The starting design is a 123-residue nanobody, modelled against a helix and nearby loops of the NIF system FeS cluster assembly NifU N-terminal domain-containing protein from Trichococcus.

Target sequence: MEKKDLELILANFGPKKEFIGDGYFRIRDKGNEHYEIAYLVSACCGTTNYFPQIAVHVEGDKVVPDSVLDLVSNPAKMLSYSPETSAVMEQELDKLCEKFLAVKNLKAGSTGTPD

Starting nanobody: EVQLVESGGGLVKPGGSLRLSCAASGFISSFAHLAWFRQAPGKEREFVSAILRSGLTLYARSVKGRFTISRDNAKNSLYLQMNSLRAEDTAVYYCAAILRGGPIRDPESFDYWGQGTLVTVSS

In silico complex, binder last:
Amino acid sequence: MEKKDLELILANFGPKKEFIGDGYFRIRDKGNEHYEIAYLVSACCGTTNYFPQIAVHVEGDKVVPDSVLDLVSNPAKMLSYSPETSAVMEQELDKLCEKFLAVKNLKAGSTGTPD
Amino acid sequence: EVQLVESGGGLVKPGGSLRLSCAASGFISSFAHLAWFRQAPGKEREFVSAILRSGLTLYARSVKGRFTISRDNAKNSLYLQMNSLRAEDTAVYYCAAILRGGPIRDPESFDYWGQGTLVTVSS
Repeated sequence: MEKKDLELILANFGPKKEFIGDGYFRIRDKGNEHYEIAYLVSACCGTTNYFPQIAVHVEGDKVVPDSVLDLVSNPAKMLSYSPETSAVMEQELDKLCEKFLAVKNLKAGSTGTPD
Repeated sequence: EVQLVESGGGLVKPGGSLRLSCAASGFISSFAHLAWFRQAPGKEREFVSAILRSGLTLYARSVKGRFTISRDNAKNSLYLQMNSLRAEDTAVYYCAAILRGGPIRDPESFDYWGQGTLVTVSS
């Protein structure tokens, strides 16, 4: 995931979850080049579960995953960044990025106008 | 405290051009998003254009191809070049800024606002 895609997501999604299609989309700026990117689905009793939430930080032009939390899959996933988990976490981050861009018809290098 | 001040509004004939400026009292390079909004009489404030920290530009469909947003970090200023103006472009134009990101089409996302400059397009 590139910093350019993160910036496009920041311009089109907010810290309050937004229902689009089948689930909720949210991005939070945690400060100090740290962000939380989340897709959430409805659960029991008016609650939502992460599917997933990925904490990230920015290093130069790259977005690096710090943690992956998926409370919907069976088994649940709770990953922290390491040499053993890096490839899987980067794949999860790329999938989540594409989900955000696709749901509003955003493209890497586009003007970011979904209409 | 950041202050935004718009200028360059006025009366222009249809098909004419205007350039709006927005001077900031703080560093505009520190904002995630800078934008122009407009509000016509009796209407809600609507998104016109935005420029992101990286320089990526975004436009409302109604102005795309006619309006150009730009900034000059050295002059601490945001600009809107408006060409091929139409009567429907008549509005008060506002400069706005978001510090940490958020949806640019939602006025509630913006932390700082200018007082506005009036643009009238009339024959």

Residues are numbered sequentially along each chain, not by an antibody scheme. The binder's CDR2 loop lies against the helix, with Leu52 on target Glu7 and Ala11 and Ser54 hydrogen-bonded to target Glu7. His33 in CDR1 and Ile104 in CDR3 hydrogen-bond to the backbone of target Leu10 and Ala11, respectively, while framework Arg61 reaches Asp115 in the target's tail.

All structures and effects described here are computed predictions, plausible but untested by experiment. Each trial mutates the parent sequence, meaning the best binder so far, and is judged against it.

## Trial 1: positions 54 and 58

The mutations are serine 54 to tyrosine and leucine 58 to phenylalanine. Ser54 bonds to target Glu7, and Leu58 rests on target Thr111 and Gly112. Together they appear to improve predicted binding greatly, and the variant becomes the parent sequence.

Tyr54 keeps a backbone hydrogen bond to target Glu7, packs among target Lys3, Glu7, Glu33, Tyr35 and Val58, and hydrogen-bonds to Glu33 and Tyr35. Phe58 covers target Leu8, Ala11 and Pro114. Binder Arg53 also gains a salt bridge to target Asp29, and binder Leu56 engages target Glu7. The rings probably fill space that smaller side chains leave open, though their contributions cannot be separated here.

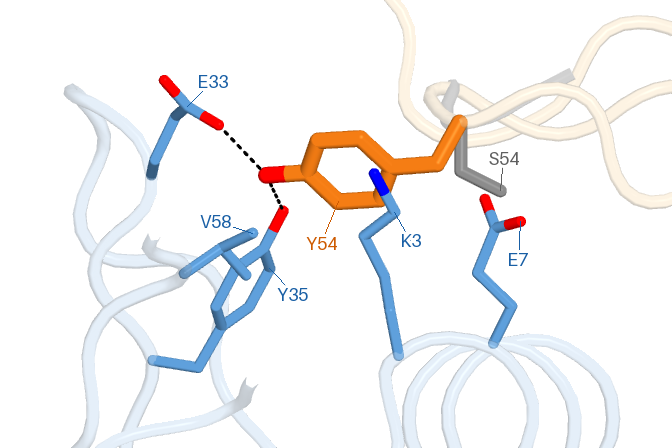
Serine 54 (gray, old binder laid onto the new pose) to tyrosine (orange), with target Lys3, Glu7, Glu33, Tyr35 and Val58 (blue). Here and below, any dashes link polar atoms that lie close in one sampled model; only those that persist from model to model count as bonds in the text.

## Trial 2: position 56

Binder Leu56 lies against target Lys4, Glu7 and Leu8. For the leucine 56 to isoleucine variant, we would expect weaker binding than for the parent sequence, which is retained. Ile56 touches target Glu7 and Thr111 but gives up Lys4, Leu8 and a backbone hydrogen bond to Glu7. Losing that bond may explain the decline.

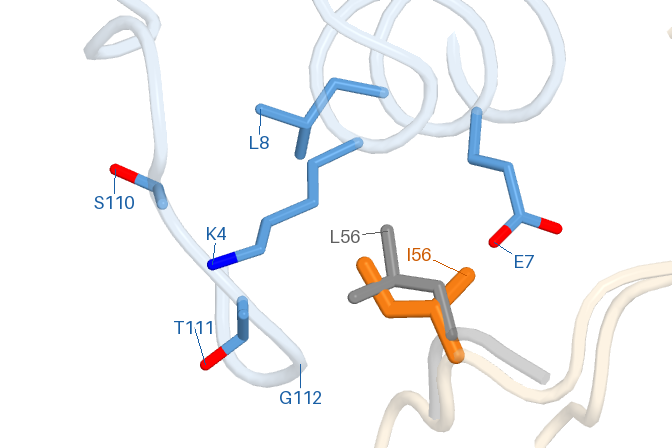
Leucine 56 to isoleucine, near target Lys4, Glu7, Leu8 and Thr111.

## Trial 3: positions 52, 56 and 102

This trial combines leucine 52 to glutamate, leucine 56 to aspartate and glycine 102 to valine. Both leucines contact target Glu7, and Gly102 grazes the end of the target helix. Checked in silico, the set looks like a major downgrade and is dropped. No reliable pose emerges. Two new carboxylates might repel Glu7, and valine could crowd the helix end.

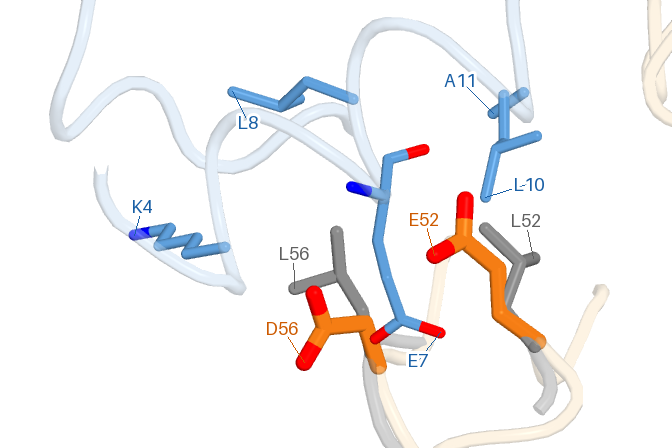
Leucine 52 to glutamate and leucine 56 to aspartate, overlaid on the earlier pose near target Lys4, Glu7, Leu8 and Ala11.

## Trial 4: positions 32, 56 and 106

The binder is changed by alanine 32 to leucine, leucine 56 to isoleucine and aspartate 106 to threonine. Ala32 skims target Asp29, Leu56 lies along the helix, and Asp106 has no lasting contact. What follows for predicted binding is enhancement, and all three mutations are carried forward.

Leu32 reaches target Leu10, while Thr106 stays clear of the target. Ile56 again touches target Glu7 and Thr111, this time keeping its backbone bond. The leucine pairing is a plausible hydrophobic gain, but no variant isolates it.

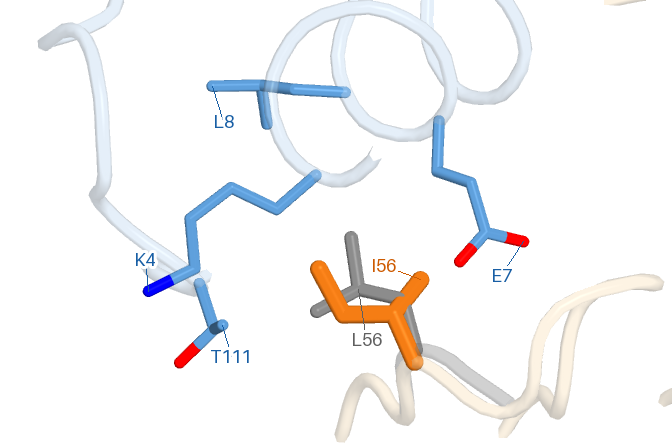
Leucine 56 to isoleucine, beside target Lys4, Glu7, Leu8 and Thr111.

## Trial 5: position 54

Binder Tyr54 spans the target's helix and its residues Glu33, Tyr35 and Val58. With tyrosine 54 to asparagine, the binder is predicted to bind far less avidly than the parent sequence, which stands. The variant has no dependable pose. Asparagine can form hydrogen bonds, but probably lacks the reach and surface to fill this site.

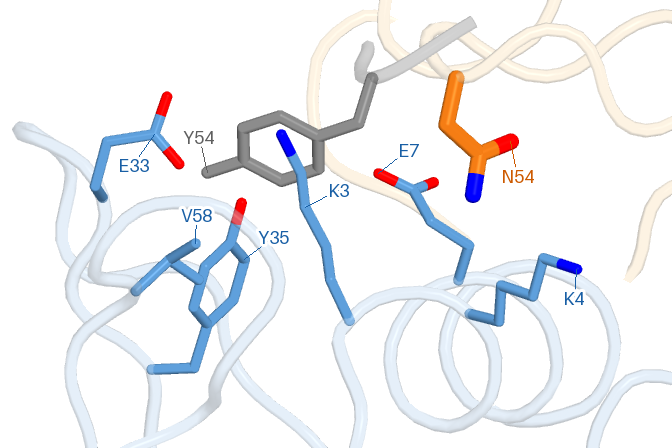
Tyrosine 54 to asparagine, with target Lys3, Glu7, Glu33, Tyr35 and Val58.

## Trial 6: positions 33 and 56

Histidine 33 to tyrosine accompanies isoleucine 56 to leucine. His33 bonds to the backbone of target Leu10, and Ile56 touches target Glu7 and Thr111. The modelled interface is plausibly less stable, so neither mutation is kept.

Tyr33 bonds to both target Leu10 and Ala11, and Leu56 recovers target Lys4 and Leu8. These richer contacts do not explain the decline.

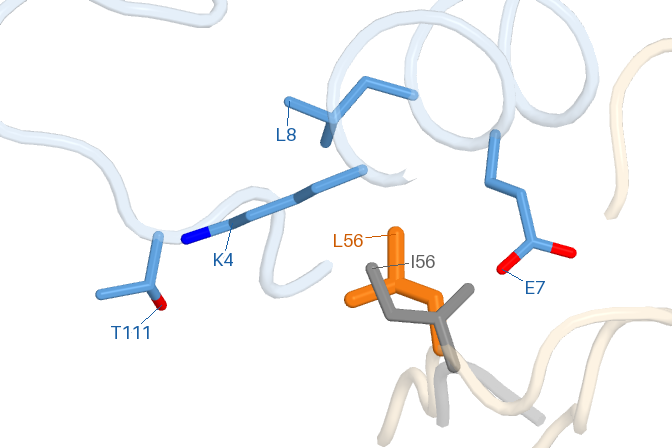
Isoleucine 56 to leucine, near target Lys4, Glu7, Leu8 and Thr111.

## Trial 7: position 102

Binder Gly102 lightly touches target Leu10, Ala11 and Phe13 through Pro15. Glycine 102 to alanine appears to impair predicted binding and is discarded.

Ala102 makes backbone hydrogen bonds with target Leu10 and Phe13, and binder Arg100 meets target Pro15. However, binder Leu52 leaves target Ala11, and Tyr54 loses its bond to target Glu33. Even a methyl group here may disturb the seating of CDR2.

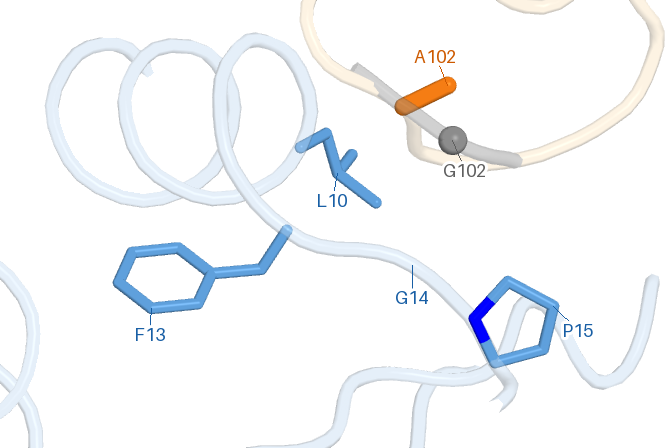
Glycine 102 to alanine, with target Leu10, Phe13, Gly14 and Pro15.

## Trial 8: positions 52 and 105

The mutations are leucine 52 to histidine and arginine 105 to valine. Leu52 sits on target Glu7 and Ala11, while Arg105 brushes target Asn12, Gly112 and Thr113. We would expect much weaker binding, and the parent sequence remains. The variant cannot be placed confidently. Polar histidine may suit Ala11 poorly, and valine lacks arginine's reach toward the tail.

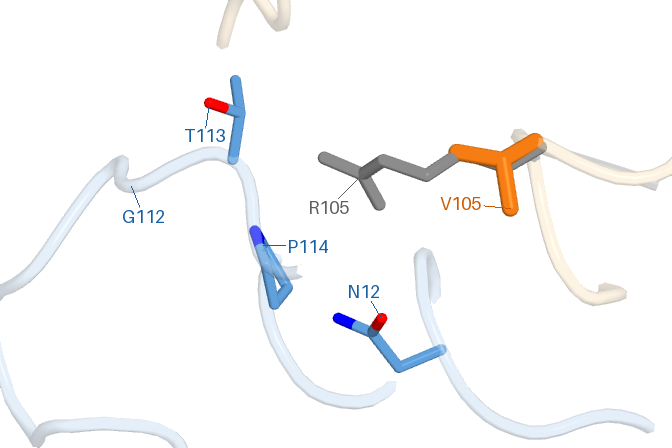
Arginine 105 to valine, overlaid on the earlier pose near target Asn12, Gly112, Thr113 and Pro114.

## Trial 9: positions 54 and 55

Tyrosine 54 to glutamate is paired with glycine 55 to arginine. Tyr54 fills the site between target Glu7 and Tyr35, whereas Gly55 only grazes Glu7. In silico, this looks like a severe downgrade, and both are rejected.

Neither new residue holds a contact, and binder Arg53 and Ile56 lose backbone bonds to target Glu7. A carboxylate is probably unwelcome between target Glu7 and Glu33, although Arg55 may contribute.

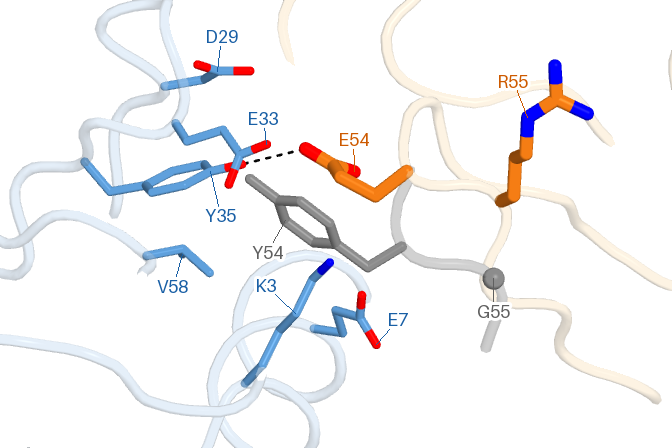
Tyrosine 54 to glutamate and glycine 55 to arginine, with target Glu7, Asp29, Glu33 and Tyr35.

## Trial 10: position 98

The binder is changed by isoleucine 98 to threonine, at a CDR3 position with no persistent target contact. The predicted result is enhanced binding, and Thr98 enters the parent sequence. It makes no steady contact either, so the interface offers no direct explanation. An effect on loop shape is possible.

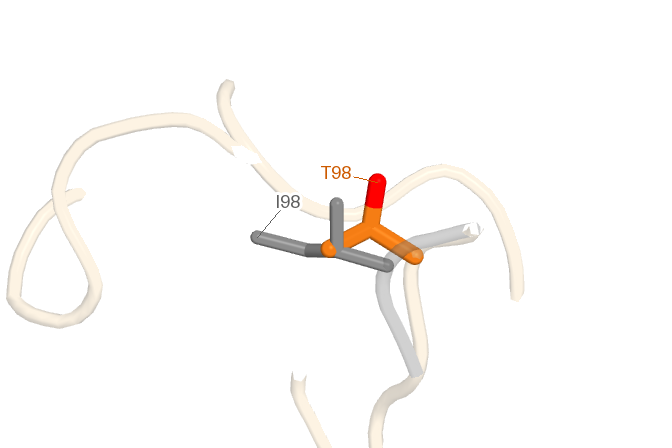
Isoleucine 98 to threonine, with no target residue close enough to draw.

## Trial 11: position 57

Binder Thr57 just reaches target Thr111. With threonine 57 to asparagine, the binder is expected to bind about as avidly as the parent sequence, which is unchanged. Asn57 has no lasting contact, suggesting that the original touch matters little.

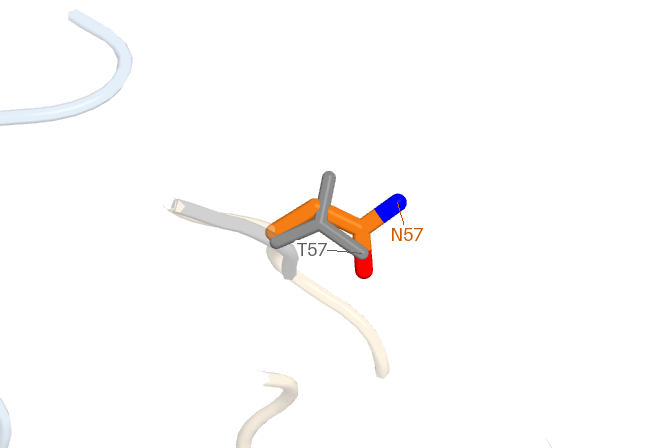
Threonine 57 to asparagine, with no target residue near enough to show.

## Trial 12: positions 54, 99 and 109

This trial combines tyrosine 54 to serine, leucine 99 to tyrosine and serine 109 to threonine. Tyr54 occupies its site beside target Tyr35, Leu99 skims target Asp29, and Ser109 has no steady partner. The modelled interface is plausibly far less stable, and the set is dropped.

Ser54 bonds only to target Glu7, and neither Tyr99 nor Thr109 engages. The pose shifts: binder Leu32 and His33 release target Leu10, despite some new contacts along the helix. Losing the ring probably contributes.

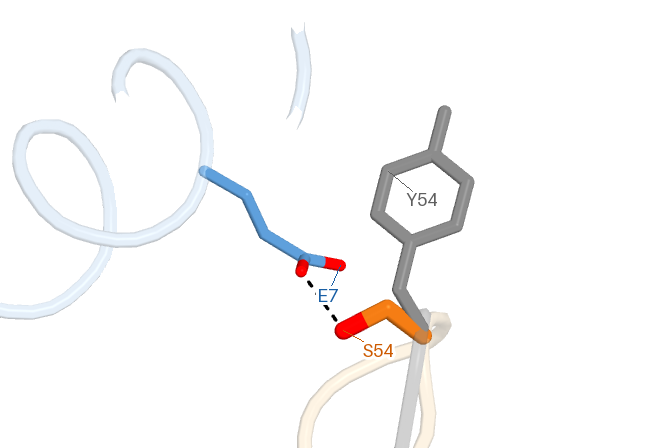
Tyrosine 54 to serine beside target Glu7, with the old binder laid onto the new pose.

## Trial 13: positions 53 and 102

Arginine 53 to tyrosine accompanies glycine 102 to alanine. Arg53 pairs with target Asp29 and hydrogen-bonds to target Tyr35, while Gly102 grazes the helix end. The pair appears to impair predicted binding severely and is not kept. No trustworthy pose results. Ala102 alone costs less in trial 7, so removing the salt bridge probably adds to the harm.

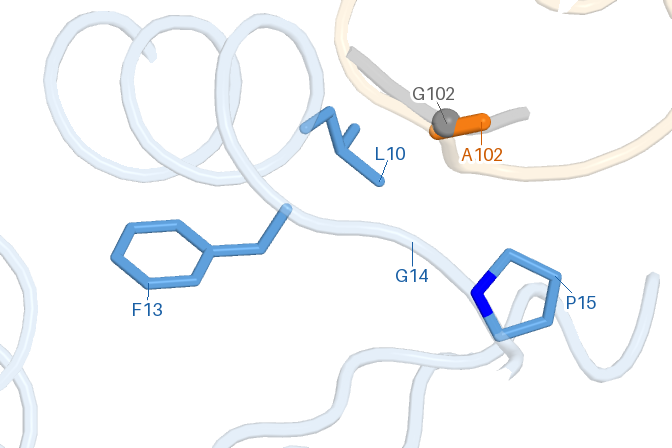
Glycine 102 to alanine, overlaid on the earlier pose near target Leu10, Phe13, Gly14 and Pro15.

## Trial 14: positions 54, 56 and 98

Three residues revert: tyrosine 54 to serine, isoleucine 56 to leucine and threonine 98 to isoleucine. Tyr54 bridges target Glu7 and Tyr35, Ile56 touches target Glu7 and Thr111, and Thr98 has no steady contact. We would expect weaker binding, so the parent sequence stays.

Leu56 keeps both neighbors but lacks the backbone bond, and Ser54 contacts only Glu7. The lost ring and the reversal of trial 10 may both count. The milder decline suggests that Ser54 is not the whole explanation for trial 12.

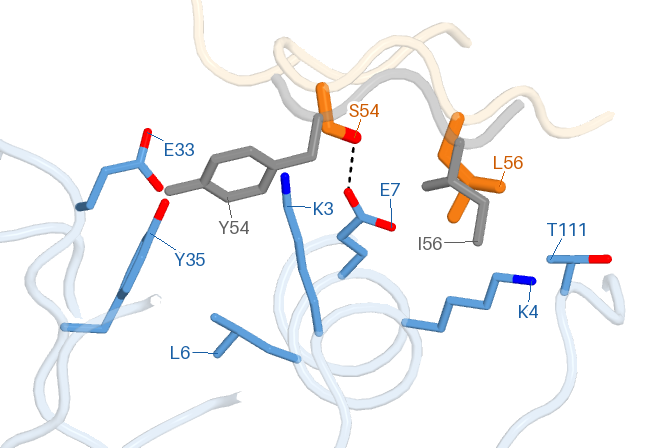
Tyrosine 54 to serine and isoleucine 56 to leucine, with target Lys3, Glu7, Glu33, Tyr35 and Thr111.

## Trial 15: positions 102, 103 and 105

The mutations are glycine 102 to glutamate, proline 103 to tyrosine and arginine 105 to tyrosine. Gly102 skirts the helix end, Pro103 rests on target Asn12 and Phe13, and Arg105 bonds to the backbone of target Gly112. By computation this looks like a large downgrade, and it is discarded. No pose is well defined, perhaps because CDR3 cannot accommodate the added bulk.

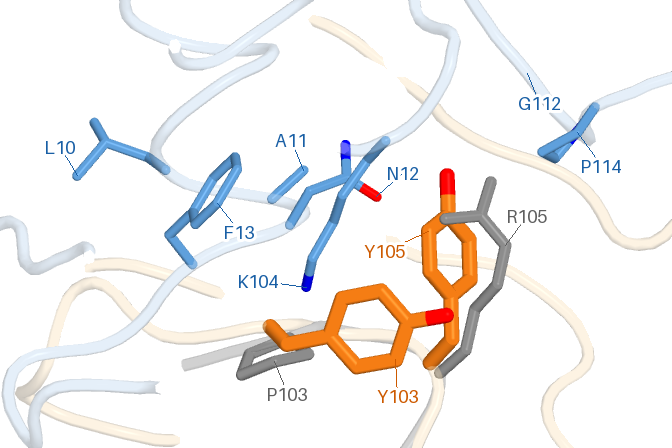
Proline 103 and arginine 105 each to tyrosine, overlaid on the earlier pose near target Asn12, Phe13, Gly112 and Pro114.

## Trial 16: positions 52, 53 and 105

The binder is changed by leucine 52 to histidine, arginine 53 to tyrosine and arginine 105 to threonine. The old residues' target partners include Ala11, Asp29 and Gly112, respectively. What follows for predicted binding is heavy impairment, and none is retained. The pose is uncertain, plausibly because nonpolar packing, a salt bridge and a hydrogen bond are disturbed together.

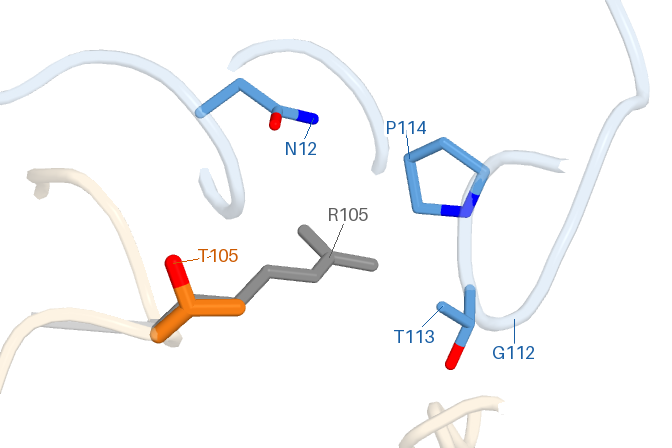
Arginine 105 to threonine, overlaid on the earlier pose near target Asn12, Gly112, Thr113 and Pro114.

## Trial 17: positions 100 and 103

Binder Arg100 brushes target Pro15, and Pro103 lies on target Asn12 and Phe13. With arginine 100 to phenylalanine and proline 103 to serine, the binder is predicted to bind less avidly than the parent sequence, which stands.

Phe100 still only brushes Pro15, and Ser103 makes glancing contact with target Ala11 through Phe13. Proline's packing and rigidity may both be missed.

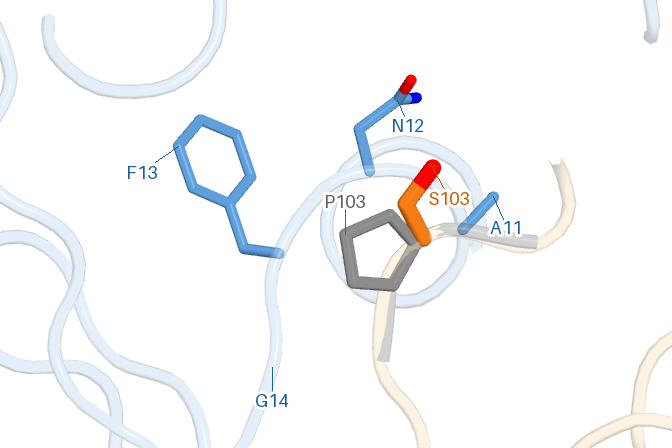
Proline 103 to serine, with target Ala11, Asn12, Phe13 and Gly14.

## Trial 18: positions 55 and 59

Glycine 55 to lysine accompanies tyrosine 59 to isoleucine. The old residues lightly touch target Glu7 and Thr113, respectively. The modelled interface is plausibly as stable as before, and the parent sequence is kept.

Lys55 hardly engages Glu7 despite its opposite charge. Ile59 settles on Thr113 and binder Arg105 bonds to the backbone of target Pro114, apparently without net benefit.

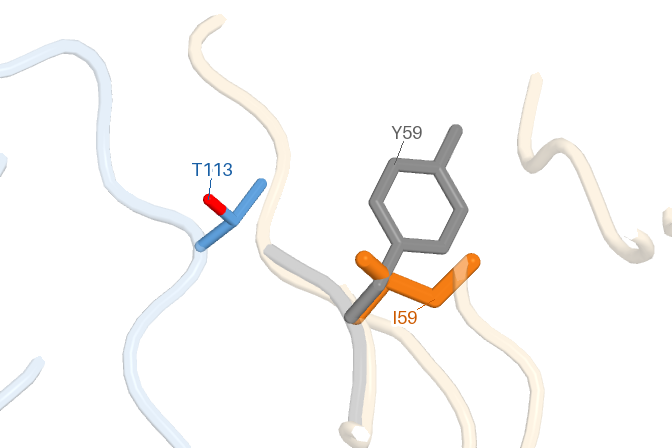
Tyrosine 59 to isoleucine, beside target Thr113.

## What the target wants

The best design is the variant from trial 10, carrying Leu32, Tyr54, Ile56, Phe58, Thr98 and Thr106. Its interface is modelled confidently, and it is predicted to bind far better than the starting design.

Final sequence: EVQLVESGGGLVKPGGSLRLSCAASGFISSFLHLAWFRQAPGKEREFVSAILRYGITFYARSVKGRFTISRDNAKNSLYLQMNSLRAEDTAVYYCAATLRGGPIRTPESFDYWGQGTLVTVSS

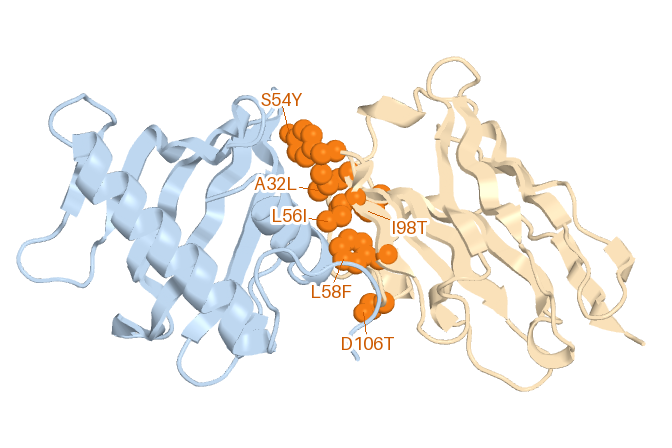
The final complex, with the target pale blue, the binder pale orange and side chains that differ from the start as orange spheres.

The predictions favor a binder anchored through CDR2. The clearest preference is tyrosine at 54, with a ring to pack between the target's helix and strands and a hydroxyl suited to target Glu33 and Tyr35. Beside it, they favor arginine at 53 for target Asp29, and nonpolar Leu52, Ile56 and Phe58 against the helix and tail. The choice between leucine and isoleucine at 56 seems to depend on context.

Around this core, binder Leu32 and His33 hold target Leu10, while Gly102, Pro103 and Ile104 follow the end of the helix, where even alanine at 102 is disfavored. Binder Arg61 and Arg105 supply polar contacts to target Asp115 and Gly112. Threonine is preferred to isoleucine at 98, for reasons the contacts do not reveal, and positions 55, 57 and 59 tolerate some change.

The predictions argue against small or acidic residues at 54, carboxylates near target Glu7, polar residues at 52, bulk at 102, and replacing Arg53, Pro103 or Arg105. Most of these cautions come from combined mutations, so the firmest are those tested alone, at positions 54 and 102.